The surface this binder covers is a run of beta strands and their adjoining loops on a bacterial SMC domain protein. The binder is a 126-residue nanobody, and all three of its binding loops, CDR1, CDR2 and CDR3, reach the target. Every structure and binding effect described here is computed rather than measured.

Target sequence: MNDSSKNQLSKVMIKGFKSIEKCELELTSLNVFIGCNGSGKSNFINFFQMVRQILAKNFQSYVSKQGGPDALLYFGRKRTRQLQAEISFINSGYCFALEPTHDNRMMFTNESYCNDSDSHCIAKGHFESKVPTGIKTPIDPLIVSEIKK

Starting nanobody: EVQLLESGGGLVQAGDSLRLSCAASGRTDDTYAMGWFRQAPGKEREFVAAISWIGDSTYYADSVKGRFTISRDNAKNTVYLQMNSLKPEDTAIYYCAATGLFFALRKGKESDVDYWGQGTQVTVSS

In silico complex, binder last:
Amino acid sequence: MNDSSKNQLSKVMIKGFKSIEKCELELTSLNVFIGCNGSGKSNFINFFQMVRQILAKNFQSYVSKQGGPDALLYFGRKRTRQLQAEISFINSGYCFALEPTHDNRMMFTNESYCNDSDSHCIAKGHFESKVPTGIKTPIDPLIVSEIKK
Amino acid sequence: EVQLLESGGGLVQAGDSLRLSCAASGRTDDTYAMGWFRQAPGKEREFVAAISWIGDSTYYADSVKGRFTISRDNAKNTVYLQMNSLKPEDTAIYYCAATGLFFALRKGKESDVDYWGQGTQVTVSS
Repeated sequence: MNDSSKNQLSKVMIKGFKSIEKCELELTSLNVFIGCNGSGKSNFINFFQMVRQILAKNFQSYVSKQGGPDALLYFGRKRTRQLQAEISFINSGYCFALEPTHDNRMMFTNESYCNDSDSHCIAKGHFESKVPTGIKTPIDPLIVSEIKK
Repeated sequence: EVQLLESGGGLVQAGDSLRLSCAASGRTDDTYAMGWFRQAPGKEREFVAAISWIGDSTYYADSVKGRFTISRDNAKNTVYLQMNSLKPEDTAIYYCAATGLFFALRKGKESDVDYWGQGTQVTVSS
């Protein structure tokens, strides 16, 4: 039984991305903006744009266009060795950890997802997402409508 | 290379309190969500509580909500389970658990746990 209200974005956790050192947000209509007031808003837009590129299997092109790993990591790779994130919905979750490589790419040191089927996919050492095509995720509609304004 | 070491278990009477600790070695920067599971005699291991890898979000099984509190001290790489108003049905081996995906820990999925502690016995007598 498909219930669109169960695919609603419910939580975002981000560490080491651009100007975000650590951020954990419960996504209700009011609480989304309390922890991210001011300059933090554009970083959320940029984060979800990155996630779109990850899931579209276009991540390394995105990394290059942003200026390499140092443009994505909180104060660059000498300060921050890992970008980590988790996005939670009502009945699914997605997380990844990314580290820079010597050839200026970002490598997944962990990528995991969980949905209604109890599957848990663990992959590491790859450069494009191994999330199977066709996994249903409400990331685009809800977040993009807030971001592309 | 993450190792989890529980402590604080023991024998107590109903209504008493205990505090469990789980010290993590090899963990350096809040990489893992942490939690507690327990296994009573003759039963399957069940989820008790979880805390996110940043530490701002907690989740509890209904059977312990309001009585148990999970917390973490990132400087010591340690997670705590404060257990108040203990009941005989809380008798179990308590296991510390760690995983990179907090969502999976909240769902109580043992197969998604990356690291387990050895367990510590809690016995609550009537």

Residues are numbered sequentially along each chain, without an antibody numbering scheme. Each variant is built from and compared with the parent sequence, the best design up to that point.

Q: In CDR1, the binder's Thr31 makes a backbone hydrogen bond to target Gln84. Does T31S favour binding or disfavour it?

A: Neither, it seems from the prediction, and the parent sequence stays. Serine keeps the backbone bond and adds a hydrogen bond to target Lys15, so threonine's methyl group appears dispensable.

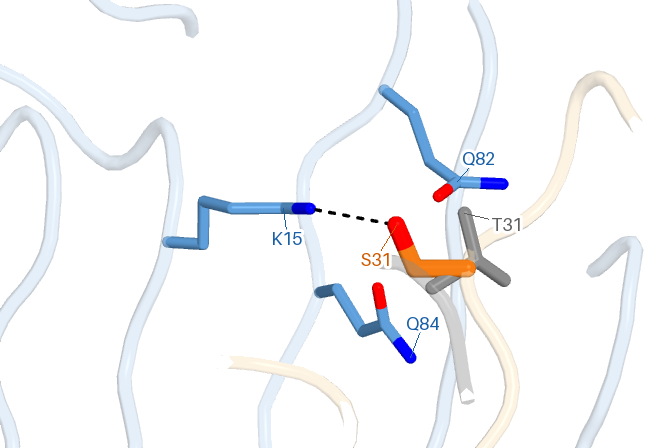
T31S, with the old side chain in gray, the new one in orange, and target Lys15, Gln82 and Gln84 in blue. These views use one predicted model apiece and draw its polar contacts as dashes; some don't hold up in repeat predictions, and the text doesn't count them.

Q: T31L puts a larger, nonpolar side chain on that same partner of target Gln84. Plainly, does it help or harm?

A: It harms predicted binding, so Thr31 stays. The nanobody sits differently, and Leu31 has no lasting contact with the target. Its bulk may not suit the original arrangement.

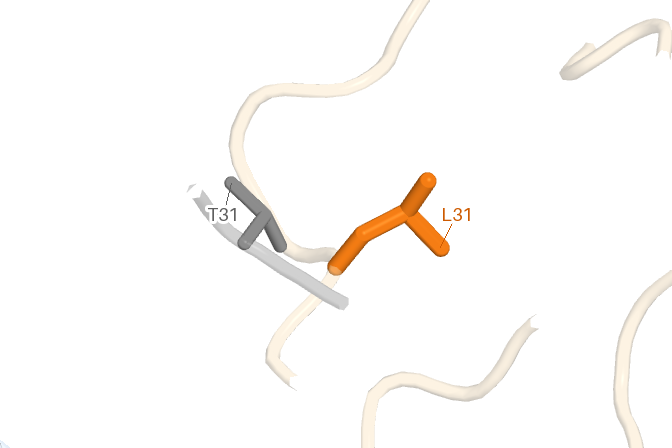
T31L, with the old binder laid onto the new pose and no target residue close enough to draw.

Q: Binder Asp29 has no steady partner, Thr31 bonds to target Gln84, and Asp56 lies near the like charge of target Glu24. What does D29G/T31V/D56N do to binding?

A: It greatly impairs predicted binding and is dropped. No reliable bound structure emerges, and the loss cannot be assigned to any one replacement.

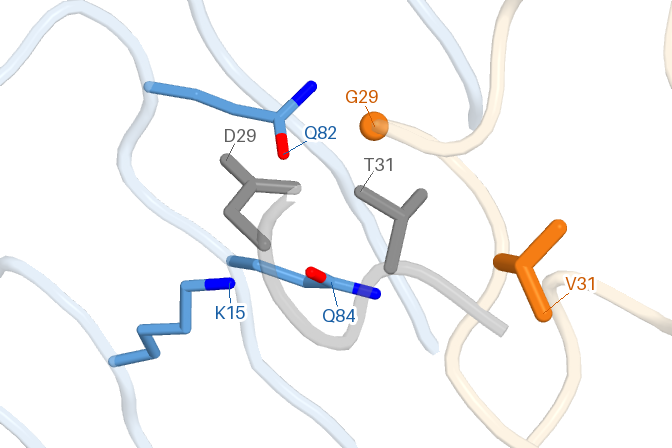
T31V and D29G laid onto the earlier design's pose, beside target Lys15, Gln82 and Gln84.

Q: Trp53 in CDR2 rests against target Met13, Gln84, Ala85 and Glu86, and hydrogen-bonds to that glutamate. Does W53R favour binding or disfavour it?

A: It strongly disfavours modelled binding, so Trp53 stays. The variant cannot be placed on the target with confidence. Arginine could in principle pair with glutamate, but it probably cannot replace the broad ring covering this patch.

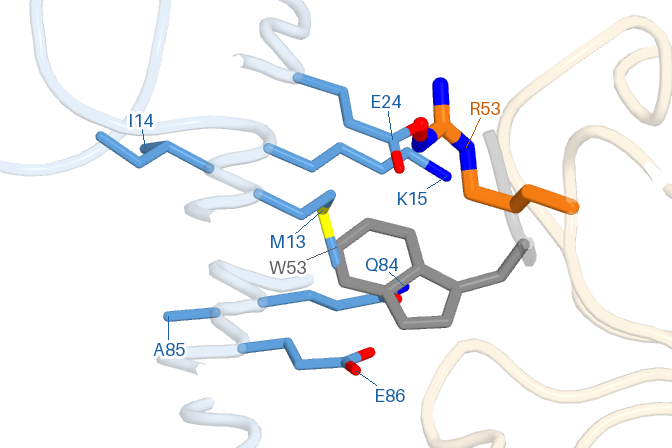
W53R among target Met13, Lys15, Glu24, Gln84, Ala85 and Glu86.

Q: Binder Ser52 hydrogen-bonds to target Glu24, while in CDR3 Ser111 has no steady contact and Asp112 grazes target Cys114. Does S52H/S111R/D112Y help or harm?

A: It harms predicted binding badly and is discarded. All three side chains grow, but with no dependable structure of the complex, the cause remains open.

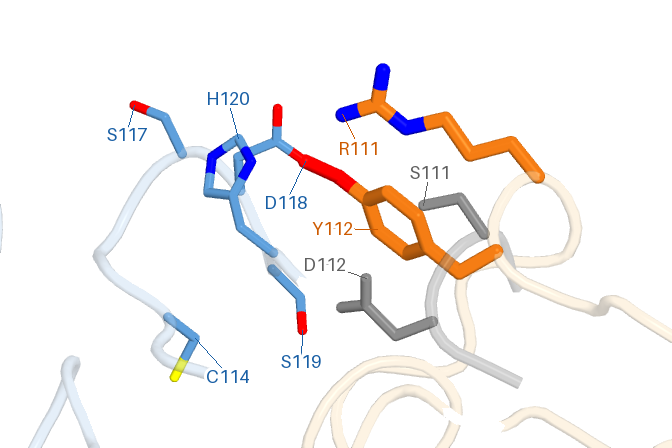
D112Y and S111R near target Cys114, Ser117, Asp118 and His120.

Q: Phe103 in CDR3 lies against target Asn91, Ser92, Gly93 and Cys114, with a backbone hydrogen bond to Glu86. How does F103Y affect binding?

A: It enhances predicted binding, and this variant becomes the parent sequence. Tyrosine keeps those contacts and adds hydrogen bonds to target Asp116 and the backbone of Asn91 and Ser92. Its hydroxyl likely satisfies polar groups that phenylalanine could only sit beside.

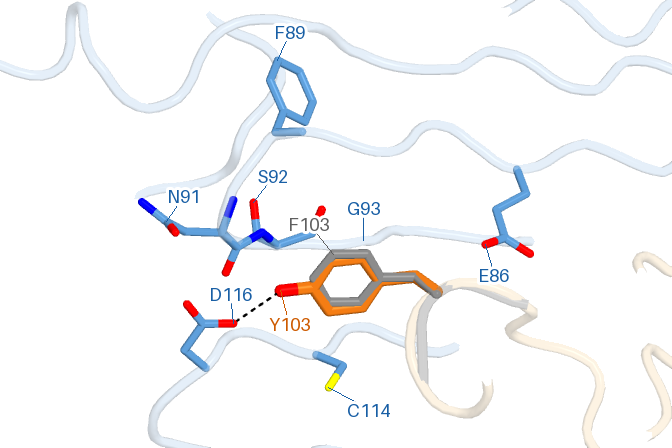
F103Y with target Glu86, Asn91, Ser92, Gly93, Cys114 and Asp116.

Q: Gly100 in CDR3 only brushes target Glu86, Cys95 and Asn110. Is binding favoured or disfavoured by G100F?

A: Favoured, according to the model, and Phe100 joins Tyr103 in the parent sequence. The ring spreads over target Gln84, Cys95, Phe96, Ala97, Asn110 and Ser112, probably covering strand surface that glycine left bare. CDR1 contacts shift too: binder Asp29 gains a salt bridge to target Arg81, while binder Arg27 and Asp30 lose theirs.

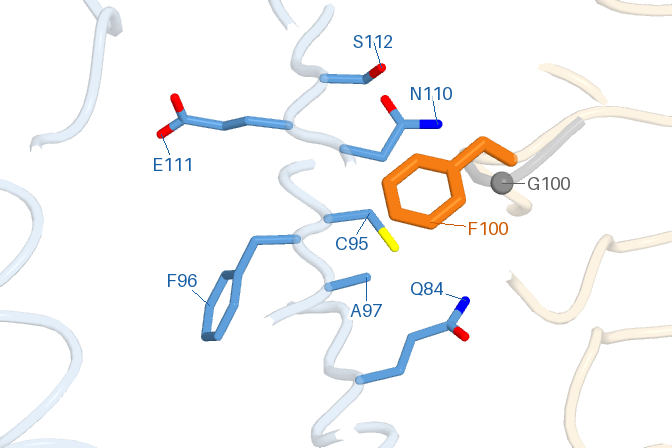
G100F against target Gln84, Cys95, Phe96, Ala97, Asn110 and Ser112.

Q: F100L trades the ring on that patch around target Cys95 and Ala97 for a smaller hydrophobic group. Does it help or harm?

A: It harms computed binding, so Phe100 stays. Leucine holds on to target Asn110 alone, and the salt bridge from binder Asp29 disappears. Being nonpolar seems insufficient without the ring's reach and flat face.

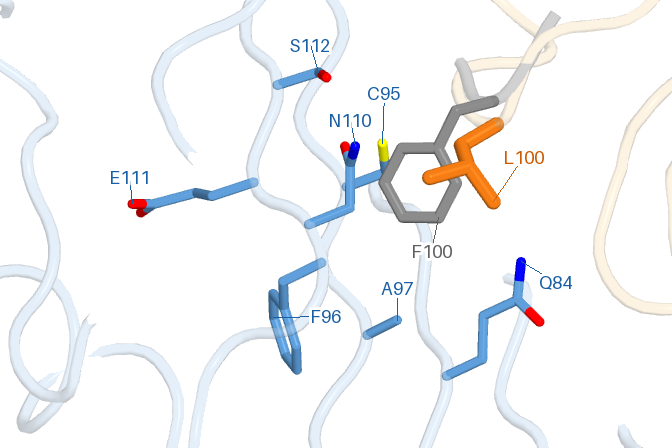
F100L beside target Cys95, Phe96, Ala97, Asn110 and Ser112.

Q: Binder Asp56 now leans on target Glu24 and makes a backbone hydrogen bond to it, despite their shared negative charge. What does D56G do?

A: It leaves predicted binding about unchanged and is not carried forward. Glycine hardly reaches the glutamate, so relief from repulsion may offset the lost contact.

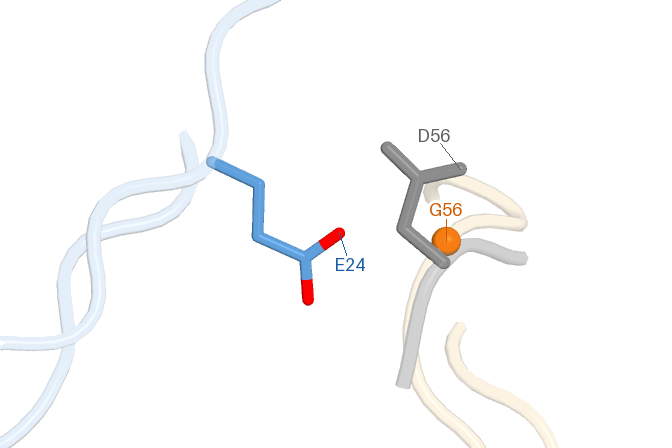
D56G next to target Glu24.

Q: Leu101 in CDR3 nestles among target Glu86, Gly93, Tyr94, Cys95, Ser112, Tyr113 and Cys114. Does L101R favour binding or disfavour it?

A: It heavily disfavours predicted binding, and Leu101 remains. Of those neighbours, arginine retains only Cys95 and Ser112. A long, charged side chain is probably a poor fit where compact leucine lies snugly against the strands.

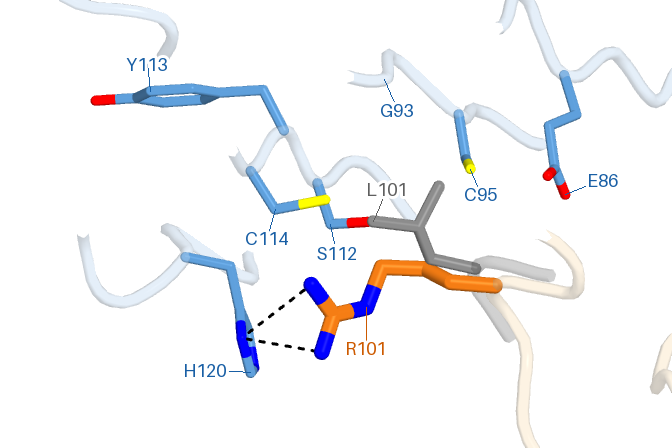
L101R among target Glu86, Gly93, Cys95, Ser112, Tyr113 and Cys114.

Q: Binder Tyr103 covers target Asn91, Ser92, Gly93 and Cys114, with hydrogen bonds to Glu86, Asn91, Ser92 and Asp116. Put plainly, does Y103N help or harm?

A: It harms modelled binding severely, so the parent sequence stands. Asparagine still bonds to target Glu86 and Ser92 and touches Gly93 and Cys114, but it loses Asn91 and Asp116. A small polar group apparently cannot stand in for an aromatic ring.

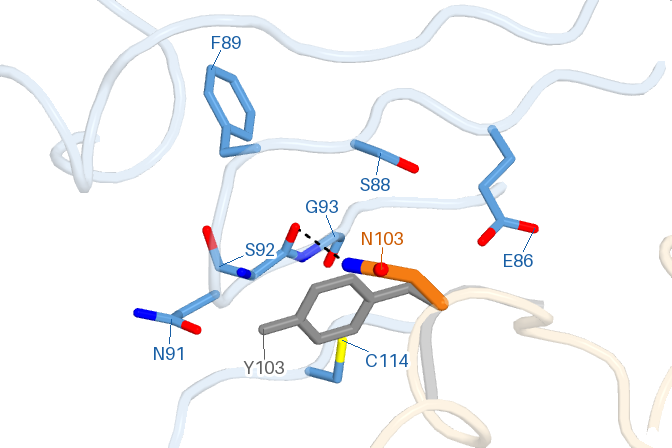
Y103N with target Glu86, Asn91, Ser92, Gly93 and Cys114.

Q: Binder Asp29 forms a salt bridge with target Arg81 and a backbone bond to Gln82, but sits near the like charge of target Glu99. Binder Thr99 has no steady contact, and Tyr103 holds the patch around target Ser92. What does D29F/T99N/Y103W do to binding?

A: It enhances predicted binding, and all three replacements enter the parent sequence. Trp103 extends the packing to target Ser88, Asn115 and Asp116, keeps the Glu86 bond, and hydrogen-bonds to the backbone of Phe89 and Ser92. Binder Phe29 and Asn99 find no steady partners, while Asp30 regains a salt bridge to target Lys15. The larger ring is a plausible contributor, but no variant tests it alone.

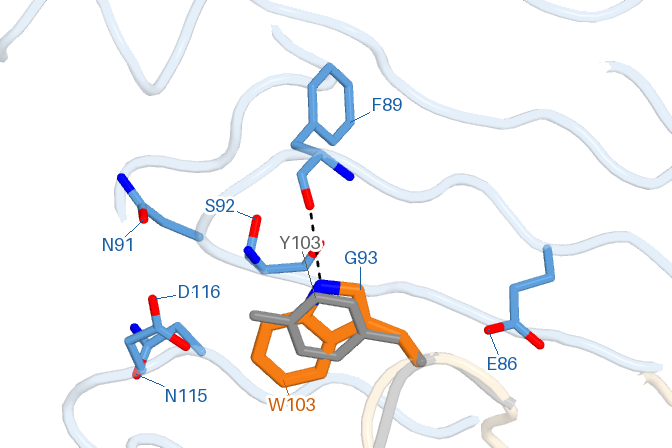
Y103W with target Glu86, Phe89, Asn91, Ser92, Asn115 and Asp116.

Q: Binder Thr31 still makes its backbone bond to target Gln84. Does T31I favour binding or disfavour it?

A: It disfavours computed binding, so threonine stays. Isoleucine keeps the bond and presses against Gln84, but binder Ser52 and Asp56 lose their hydrogen bonds to target Glu24. As with leucine, a larger nonpolar group here may disturb how the nanobody sits.

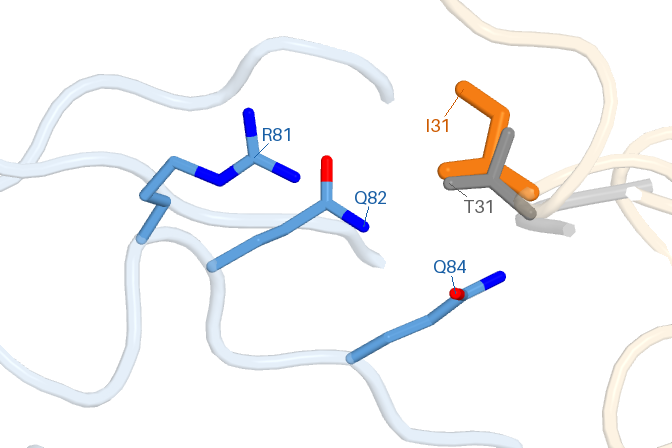
T31I near target Arg81, Gln82 and Gln84.

Q: Binder Phe100 now spans target Cys95 to Ala97 and Asn110 to Ser112. Does F100R help or harm?

A: It greatly harms predicted binding and is dropped. Arginine touches and hydrogen-bonds to target Asn110 but gives up the rest of the patch, and its positive charge lands near target Lys124. Lost packing and repulsion probably both contribute.

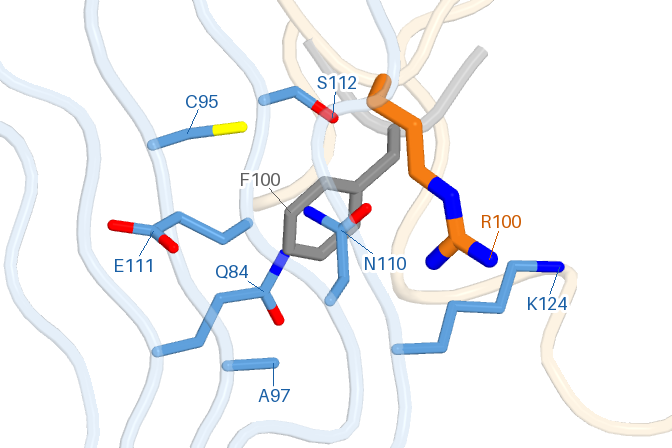
F100R with target Cys95, Ala97, Asn110, Ser112 and Lys124.

Q: Binder Ser52 touches target Met13 and hydrogen-bonds to Glu24. How does S52T affect binding?

A: It leaves modelled binding much the same, and Ser52 is retained. Threonine touches both residues without the hydrogen bond. Binder Asp56 gains a salt bridge to target Lys22 as binder Asp30 loses its bridge to Lys15, so the changes may roughly cancel.

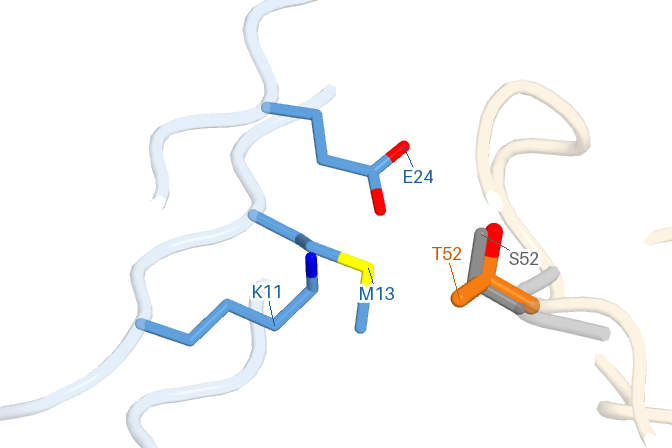
S52T beside target Lys11, Met13 and Glu24.

The best design overall carries D29F/T99N/G100F/F103W. It is predicted to bind far better than the starting nanobody, and its interface is modelled with confidence.

Final sequence: EVQLLESGGGLVQAGDSLRLSCAASGRTFDTYAMGWFRQAPGKEREFVAAISWIGDSTYYADSVKGRFTISRDNAKNTVYLQMNSLKPEDTAIYYCAANFLFWALRKGKESDVDYWGQGTQVTVSS

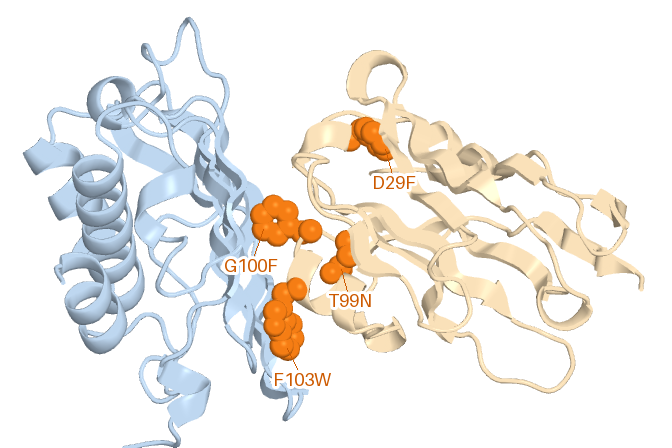
The whole final complex, with the target in pale blue, the binder in pale orange, and side chains that differ from the start as orange spheres.

Against this target, the predictions favour a CDR3 that lays large hydrophobic side chains across the strands. That means phenylalanine at binder position 100, over target Cys95 to Ala97, and leucine at 101. Position 103 does best with an aromatic ring that can also donate a hydrogen bond to the backbone around target Ser92: tyrosine helps on its own, and tryptophan is part of the best combination. Backbone bonds from binder Phe102 and Trp103 tie this loop to target Glu86, while in CDR2 the predictions favour keeping Trp53 over target Met13 and Gln84 to Glu86.

There is some latitude elsewhere, with serine at binder position 31, threonine at 52 and glycine at 56 each making little computed difference. The changes to avoid are arginine at 53, 100 or 101, trading the ring at 100 or 103 for a smaller side chain, and a bulky nonpolar residue at 31.